Biochemist: The target is the Stage 0 sporulation protein A homolog from Lacrimispora amygdalina.

Target sequence: MIKIAVCDDDDKMILELKNKISGYMNETSYKAGIYAFSCAEDLLKSDILFDIVFLDIQMGGMTGMEAAKRIRQSGSECFLIFVTVLKEYVYDAFSVEASDYLLKPINSLSKPAAAKAKHRNF

Starting binder: MVRRVMRKFREKPRELVKDLKELAREGASPDEILRVWNREARKIGREFAYEIGEAMREERRERRRR

Structural biologist: All structures here, and all verdicts on whether binding rises, falls or holds, are computed rather than measured.

Biochemist: What do the binder replacements L34→Y and G45→S do?

Structural biologist: Predicted binding is weaker. In helix 2, L34 rests against target V90, Y101 and L103, while G45 grazes target K116. The variant has no reliable placement, so crowding by the larger tyrosine is only a guess.

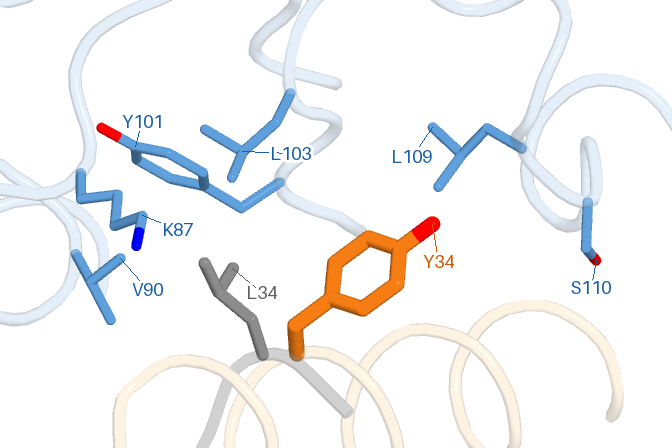
L34→Y overlaid on the earlier pose near target V90, Y101 and L103, with old side chains gray, new ones orange and target residues blue. In every panel, a dashed line is a polar contact in that particular model; the text counts only contacts that most of the models share.

Biochemist: And K21→M, D31→F and A41→W?

Structural biologist: The calculation disfavors them. Originally, K21 touches target F94, D31 forms a salt bridge with target K87, and A41 sits against target D100. Phenylalanine cannot keep that bridge and tryptophan needs more room, but the new complex is too uncertain to assign blame.

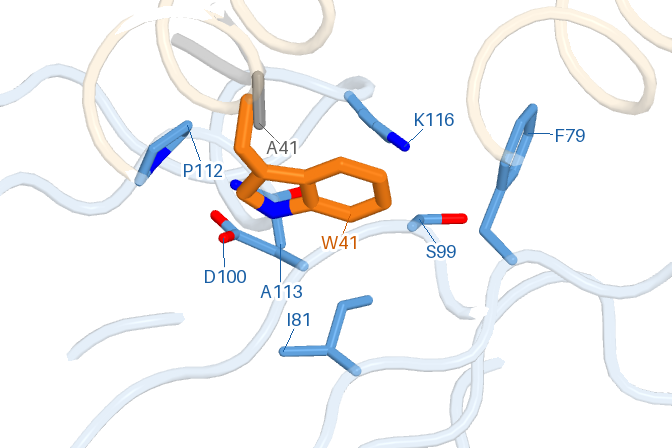
A41→W overlaid on the earlier pose near target S99 and D100.

Biochemist: How about V17→I with A49→L?

Structural biologist: This design is predicted to bind more tightly and becomes the baseline. In helix 1, I17 keeps valine's contact with target F94 and also reaches E97. In helix 2, L49 trades a backbone hydrogen bond to target Y30 for contact with Y24. Either larger hydrophobic side chain may bury more surface.

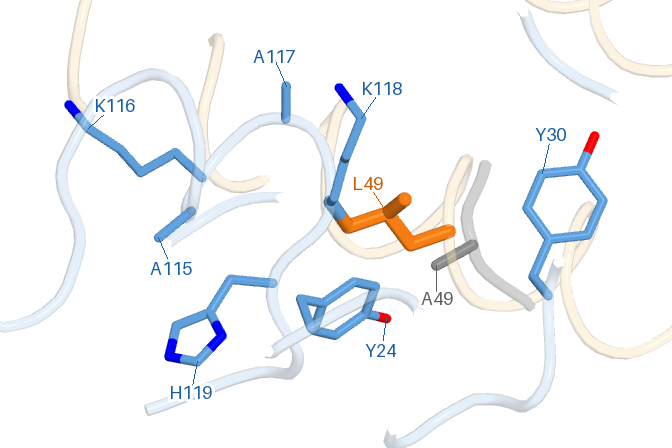
A49→L near target Y24 and Y30.

Biochemist: What about W37→R, N38→S and F48→W?

Structural biologist: They are expected to reduce affinity greatly, and no dependable complex emerges. Baseline W37 lies among target V90, A93, F94 and A98 through Y101, hydrogen-bonding to the S99 backbone. N38 bonds to target D100 and the Y101 backbone, and F48 touches target F79. Charged arginine seems ill-suited to tryptophan's largely hydrophobic site, though any replacement could contribute.

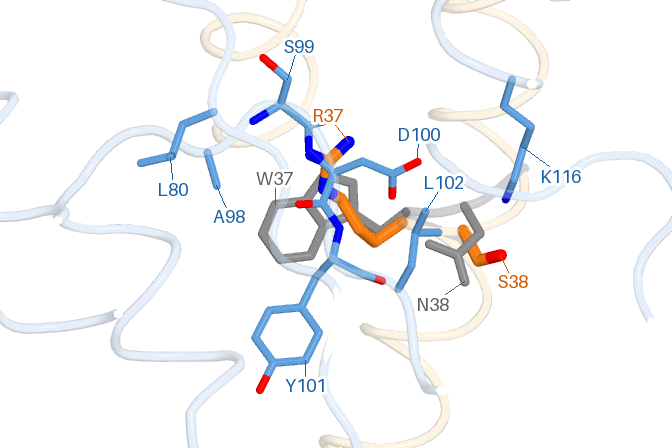
W37→R and N38→S overlaid on the earlier pose near target A98 through Y101.

Biochemist: Suppose we take A24→R and M56→K.

Structural biologist: The calculation favors the pair, giving a new baseline. Position 24 still meets target Y91, and position 56 target Y30. Long, positive side chains can suit aromatic rings, but the unchanged partners leave the gain unexplained.

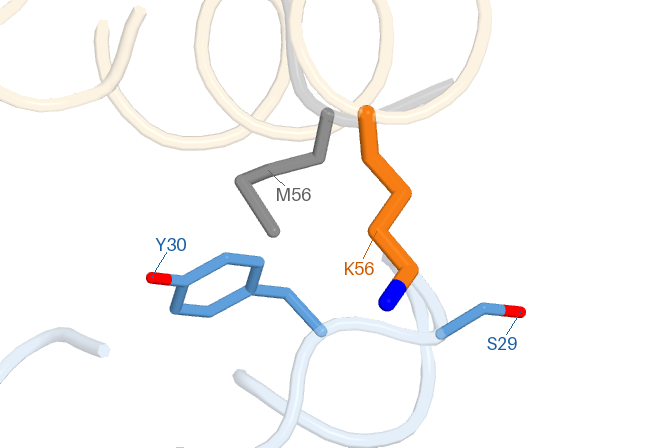
M56→K near target S29 and Y30.

Biochemist: What follows from L20→F and N38→F?

Structural biologist: Predicted binding is much weaker. F20 touches target F94 as leucine does, but F38 gives up the hydrogen bonds to target D100 and Y101 and leans on S108. The binder also moves, with its M6 leaving target F79. The lost bonds are a plausible cost.

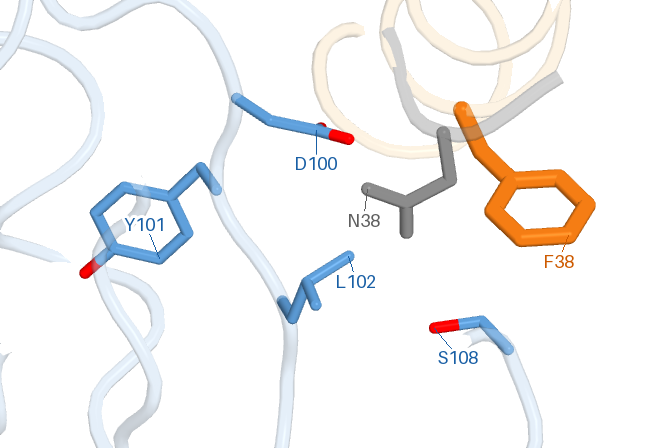
N38→F near target D100, Y101 and S108.

Biochemist: And L20→I with D31→E?

Structural biologist: That design is strongly disfavored. I20 still meets target F94 and E31 keeps the salt bridge to target K87, so these contacts explain little. The binder repositions, and its V2 loses target I2 and Y30. Even conservative replacements may disturb the fit.

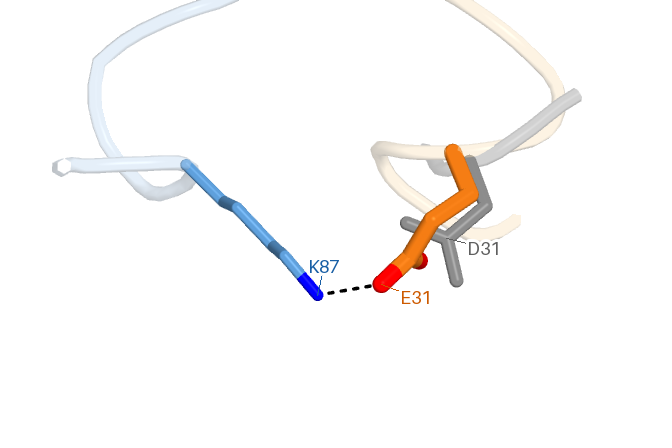
D31→E beside target K87.

Biochemist: How do I17→V and I33→M fare?

Structural biologist: The design is predicted to bind far more weakly and cannot be placed reliably. Baseline I17 touches target F94 and E97, and I33 touches target Y91. The starting design accommodates V17, which casts suspicion on the flexible methionine without isolating it.

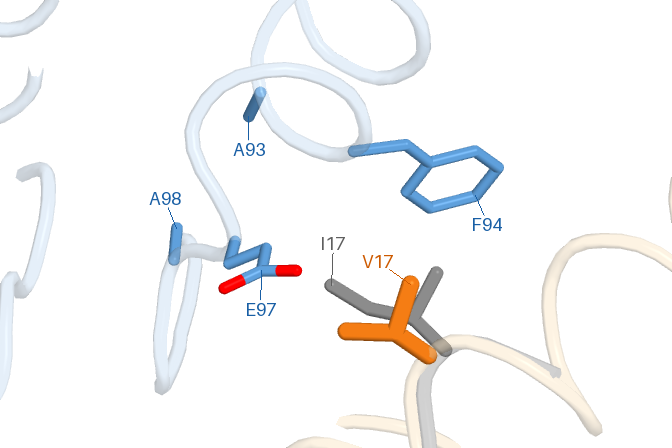
I17→V overlaid on the earlier pose near target F94 and E97.

Biochemist: What happens with M6→K and P30→V?

Structural biologist: They are expected to enhance affinity and join the baseline. M6 lies against target D51 and F79, whereas K6 forms a salt bridge with D51 and a hydrogen bond to the target's F50 backbone. V30 settles against target V90 and Y91, where proline only brushes Y91. Both look helpful, although the binder shifts and its R10 nears the like-charged target R72.

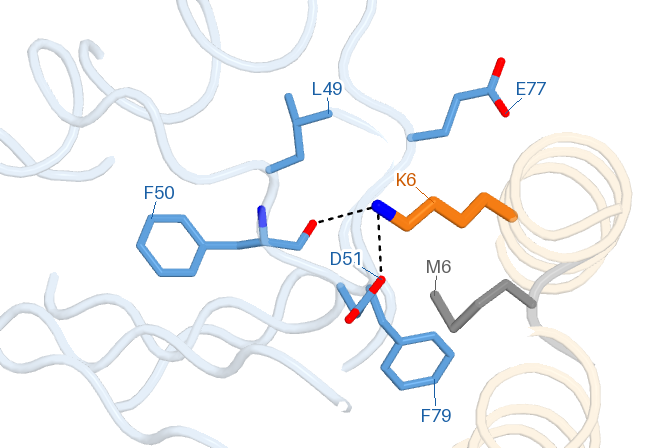
M6→K near target F50, D51 and F79.

Biochemist: Consider I17→L, N38→Y and Y50→V.

Structural biologist: Predicted binding is far weaker. L17 retains target F94 and E97, and position 50 still skims target Y30. Y38 exchanges the hydrogen bonds to target D100 and Y101 for one to the S108 backbone, and touches L102. That may be a poor trade.

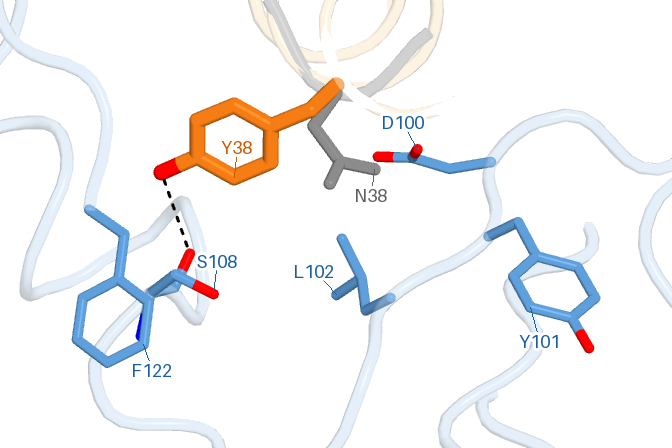
N38→Y near target D100, Y101, L102 and S108.

Biochemist: What of R7→L, N38→W and E54→K?

Structural biologist: The calculation heavily disfavors them. L7 touches target E77 but loses the hydrogen bond there, and K54 abandons glutamate's bond to target Y30. W38 keeps the Y101 backbone bond and reaches target L102 and L103, yet loses D100. Extra hydrophobic contact apparently fails to repay the polar losses.

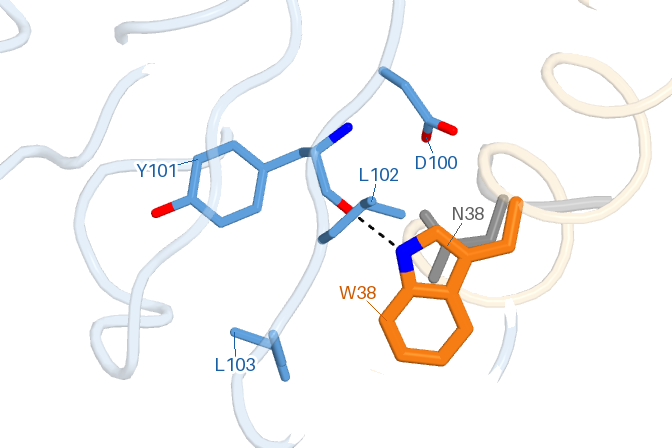
N38→W near target D100 through L103.

Biochemist: And P13→T alone?

Structural biologist: It is predicted to bind more tightly and is carried forward. Proline presses against target S99, while threonine only brushes E97, A98 and S99. Binder K56 gains target I2, and R7 loses its bond to target E77. These contacts offer no clear reason, though removing proline may relax helix 1.

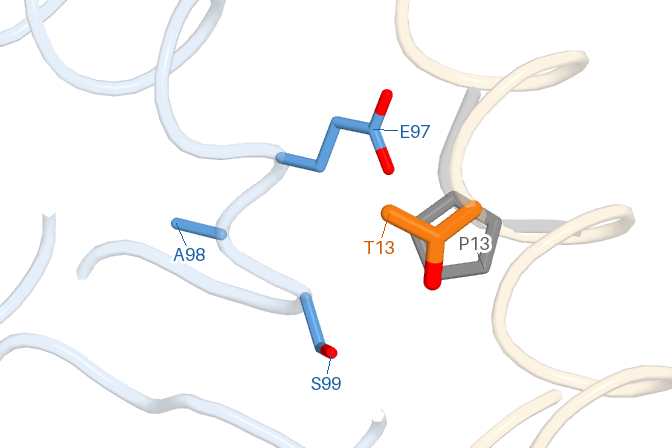
P13→T near target E97, A98 and S99.

Biochemist: What about R3→P, F9→S and F48→Y?

Structural biologist: Predicted binding is stronger, so this becomes the baseline. Position 3 has no lasting target partner either way, and S9 gains only a light touch on target F79. Y48 preserves phenylalanine's contacts with target D51, I52 and F79 and adds a hydrogen bond to the D51 backbone. Its hydroxyl is a plausible contributor, though not tested alone.

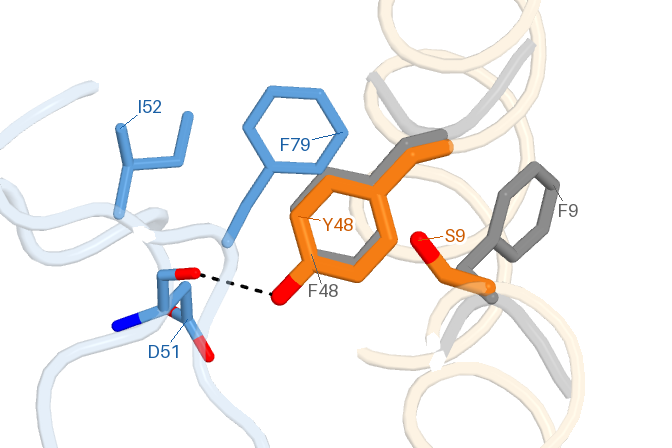
F48→Y and F9→S near target D51, I52 and F79.

Biochemist: How about K6→R, I44→V and Y48→M?

Structural biologist: They are expected to reduce affinity sharply. R6 keeps the salt bridge to target D51 but loses the F50 backbone bond. M48 retains target I52 and F79 but loses D51. V44 meets target F79 more firmly than isoleucine does. The hydrogen bonds around D51 seem to matter beyond charge and bulk.

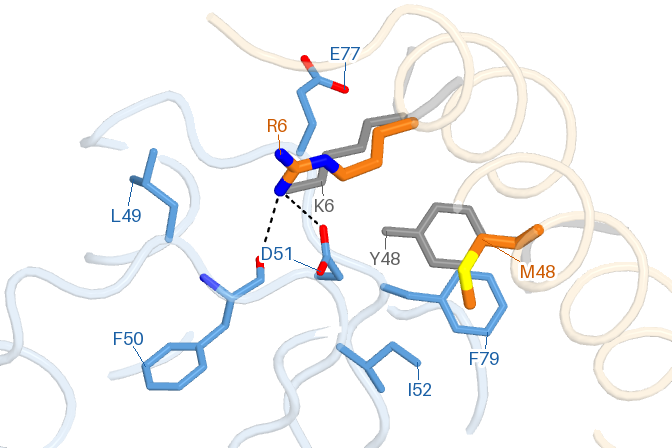
K6→R and Y48→M near target F50, D51, I52 and F79.

Biochemist: And E54→D with R57→A?

Structural biologist: Predicted binding is essentially unchanged, and the baseline stays. D54 preserves the hydrogen bond to target Y30, while A57 gives up arginine's bonds to target S29 and its contact with Y30. Those interactions may be dispensable, or offset by binder Y50 settling against Y30.

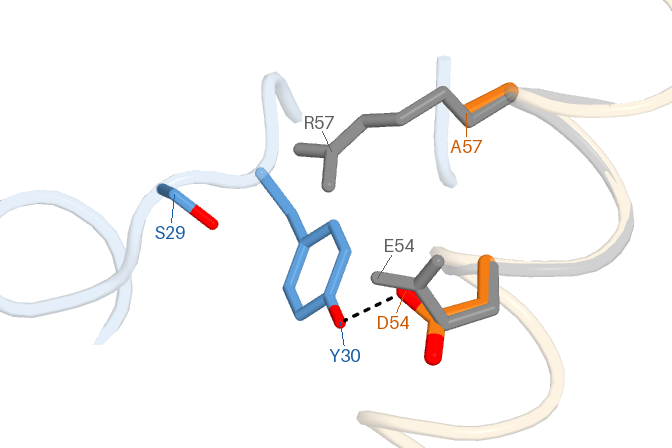
E54→D and R57→A near target S29 and Y30.

Biochemist: What do A41→Q and I44→L do?

Structural biologist: The design is predicted to bind more weakly. Q41 keeps target D100 and adds a hydrogen bond to the S99 backbone, while L44 loses isoleucine's faint contact with target F79. Binder R7 and V30 also lose target E77 bonding and K87 contact, respectively. The added bond apparently does not compensate.

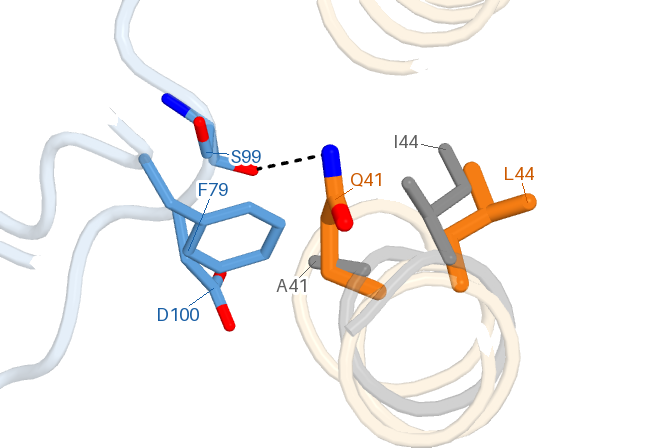
A41→Q and I44→L near target F79, S99 and D100.

Biochemist: Which design comes out best overall?

Structural biologist: The one combining R3→P, M6→K, F9→S, P13→T, V17→I, A24→R, P30→V, F48→Y, A49→L and M56→K. It is predicted to bind far more tightly than the start, with a confidently modelled interface.

Final binder: MVPRVKRKSREKTRELIKDLKELRREGASVDEILRVWNREARKIGREYLYEIGEAKREERRERRRR

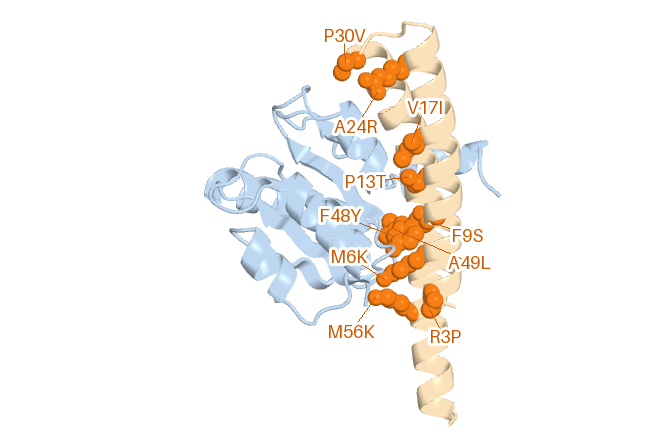
The final complex, with the target pale blue, the binder pale orange and side chains differing from the start as orange spheres.

Biochemist: So what does this target want from a binder?

Structural biologist: The predictions favor hydrophobic cover over target V90, Y91 and F94, supplied by binder W37, I17, L20, V30, I33 and L34. Alongside it, they favor short polar side chains: N38 for target D100 and the Y101 backbone, and D31 for target K87. Near target D51, they favor binder K6 and Y48, which combine charge pairing and aromatic contact with hydrogen bonds to the target backbone. Binder L49 adds hydrophobic contact with target I2 and M25, and position 13 does better with threonine than proline.

Designs that replace N38, L20 or W37, or enlarge A41, are all disfavored, so those changes look best avoided. Each comes with other replacements, however, so these warnings remain inferences.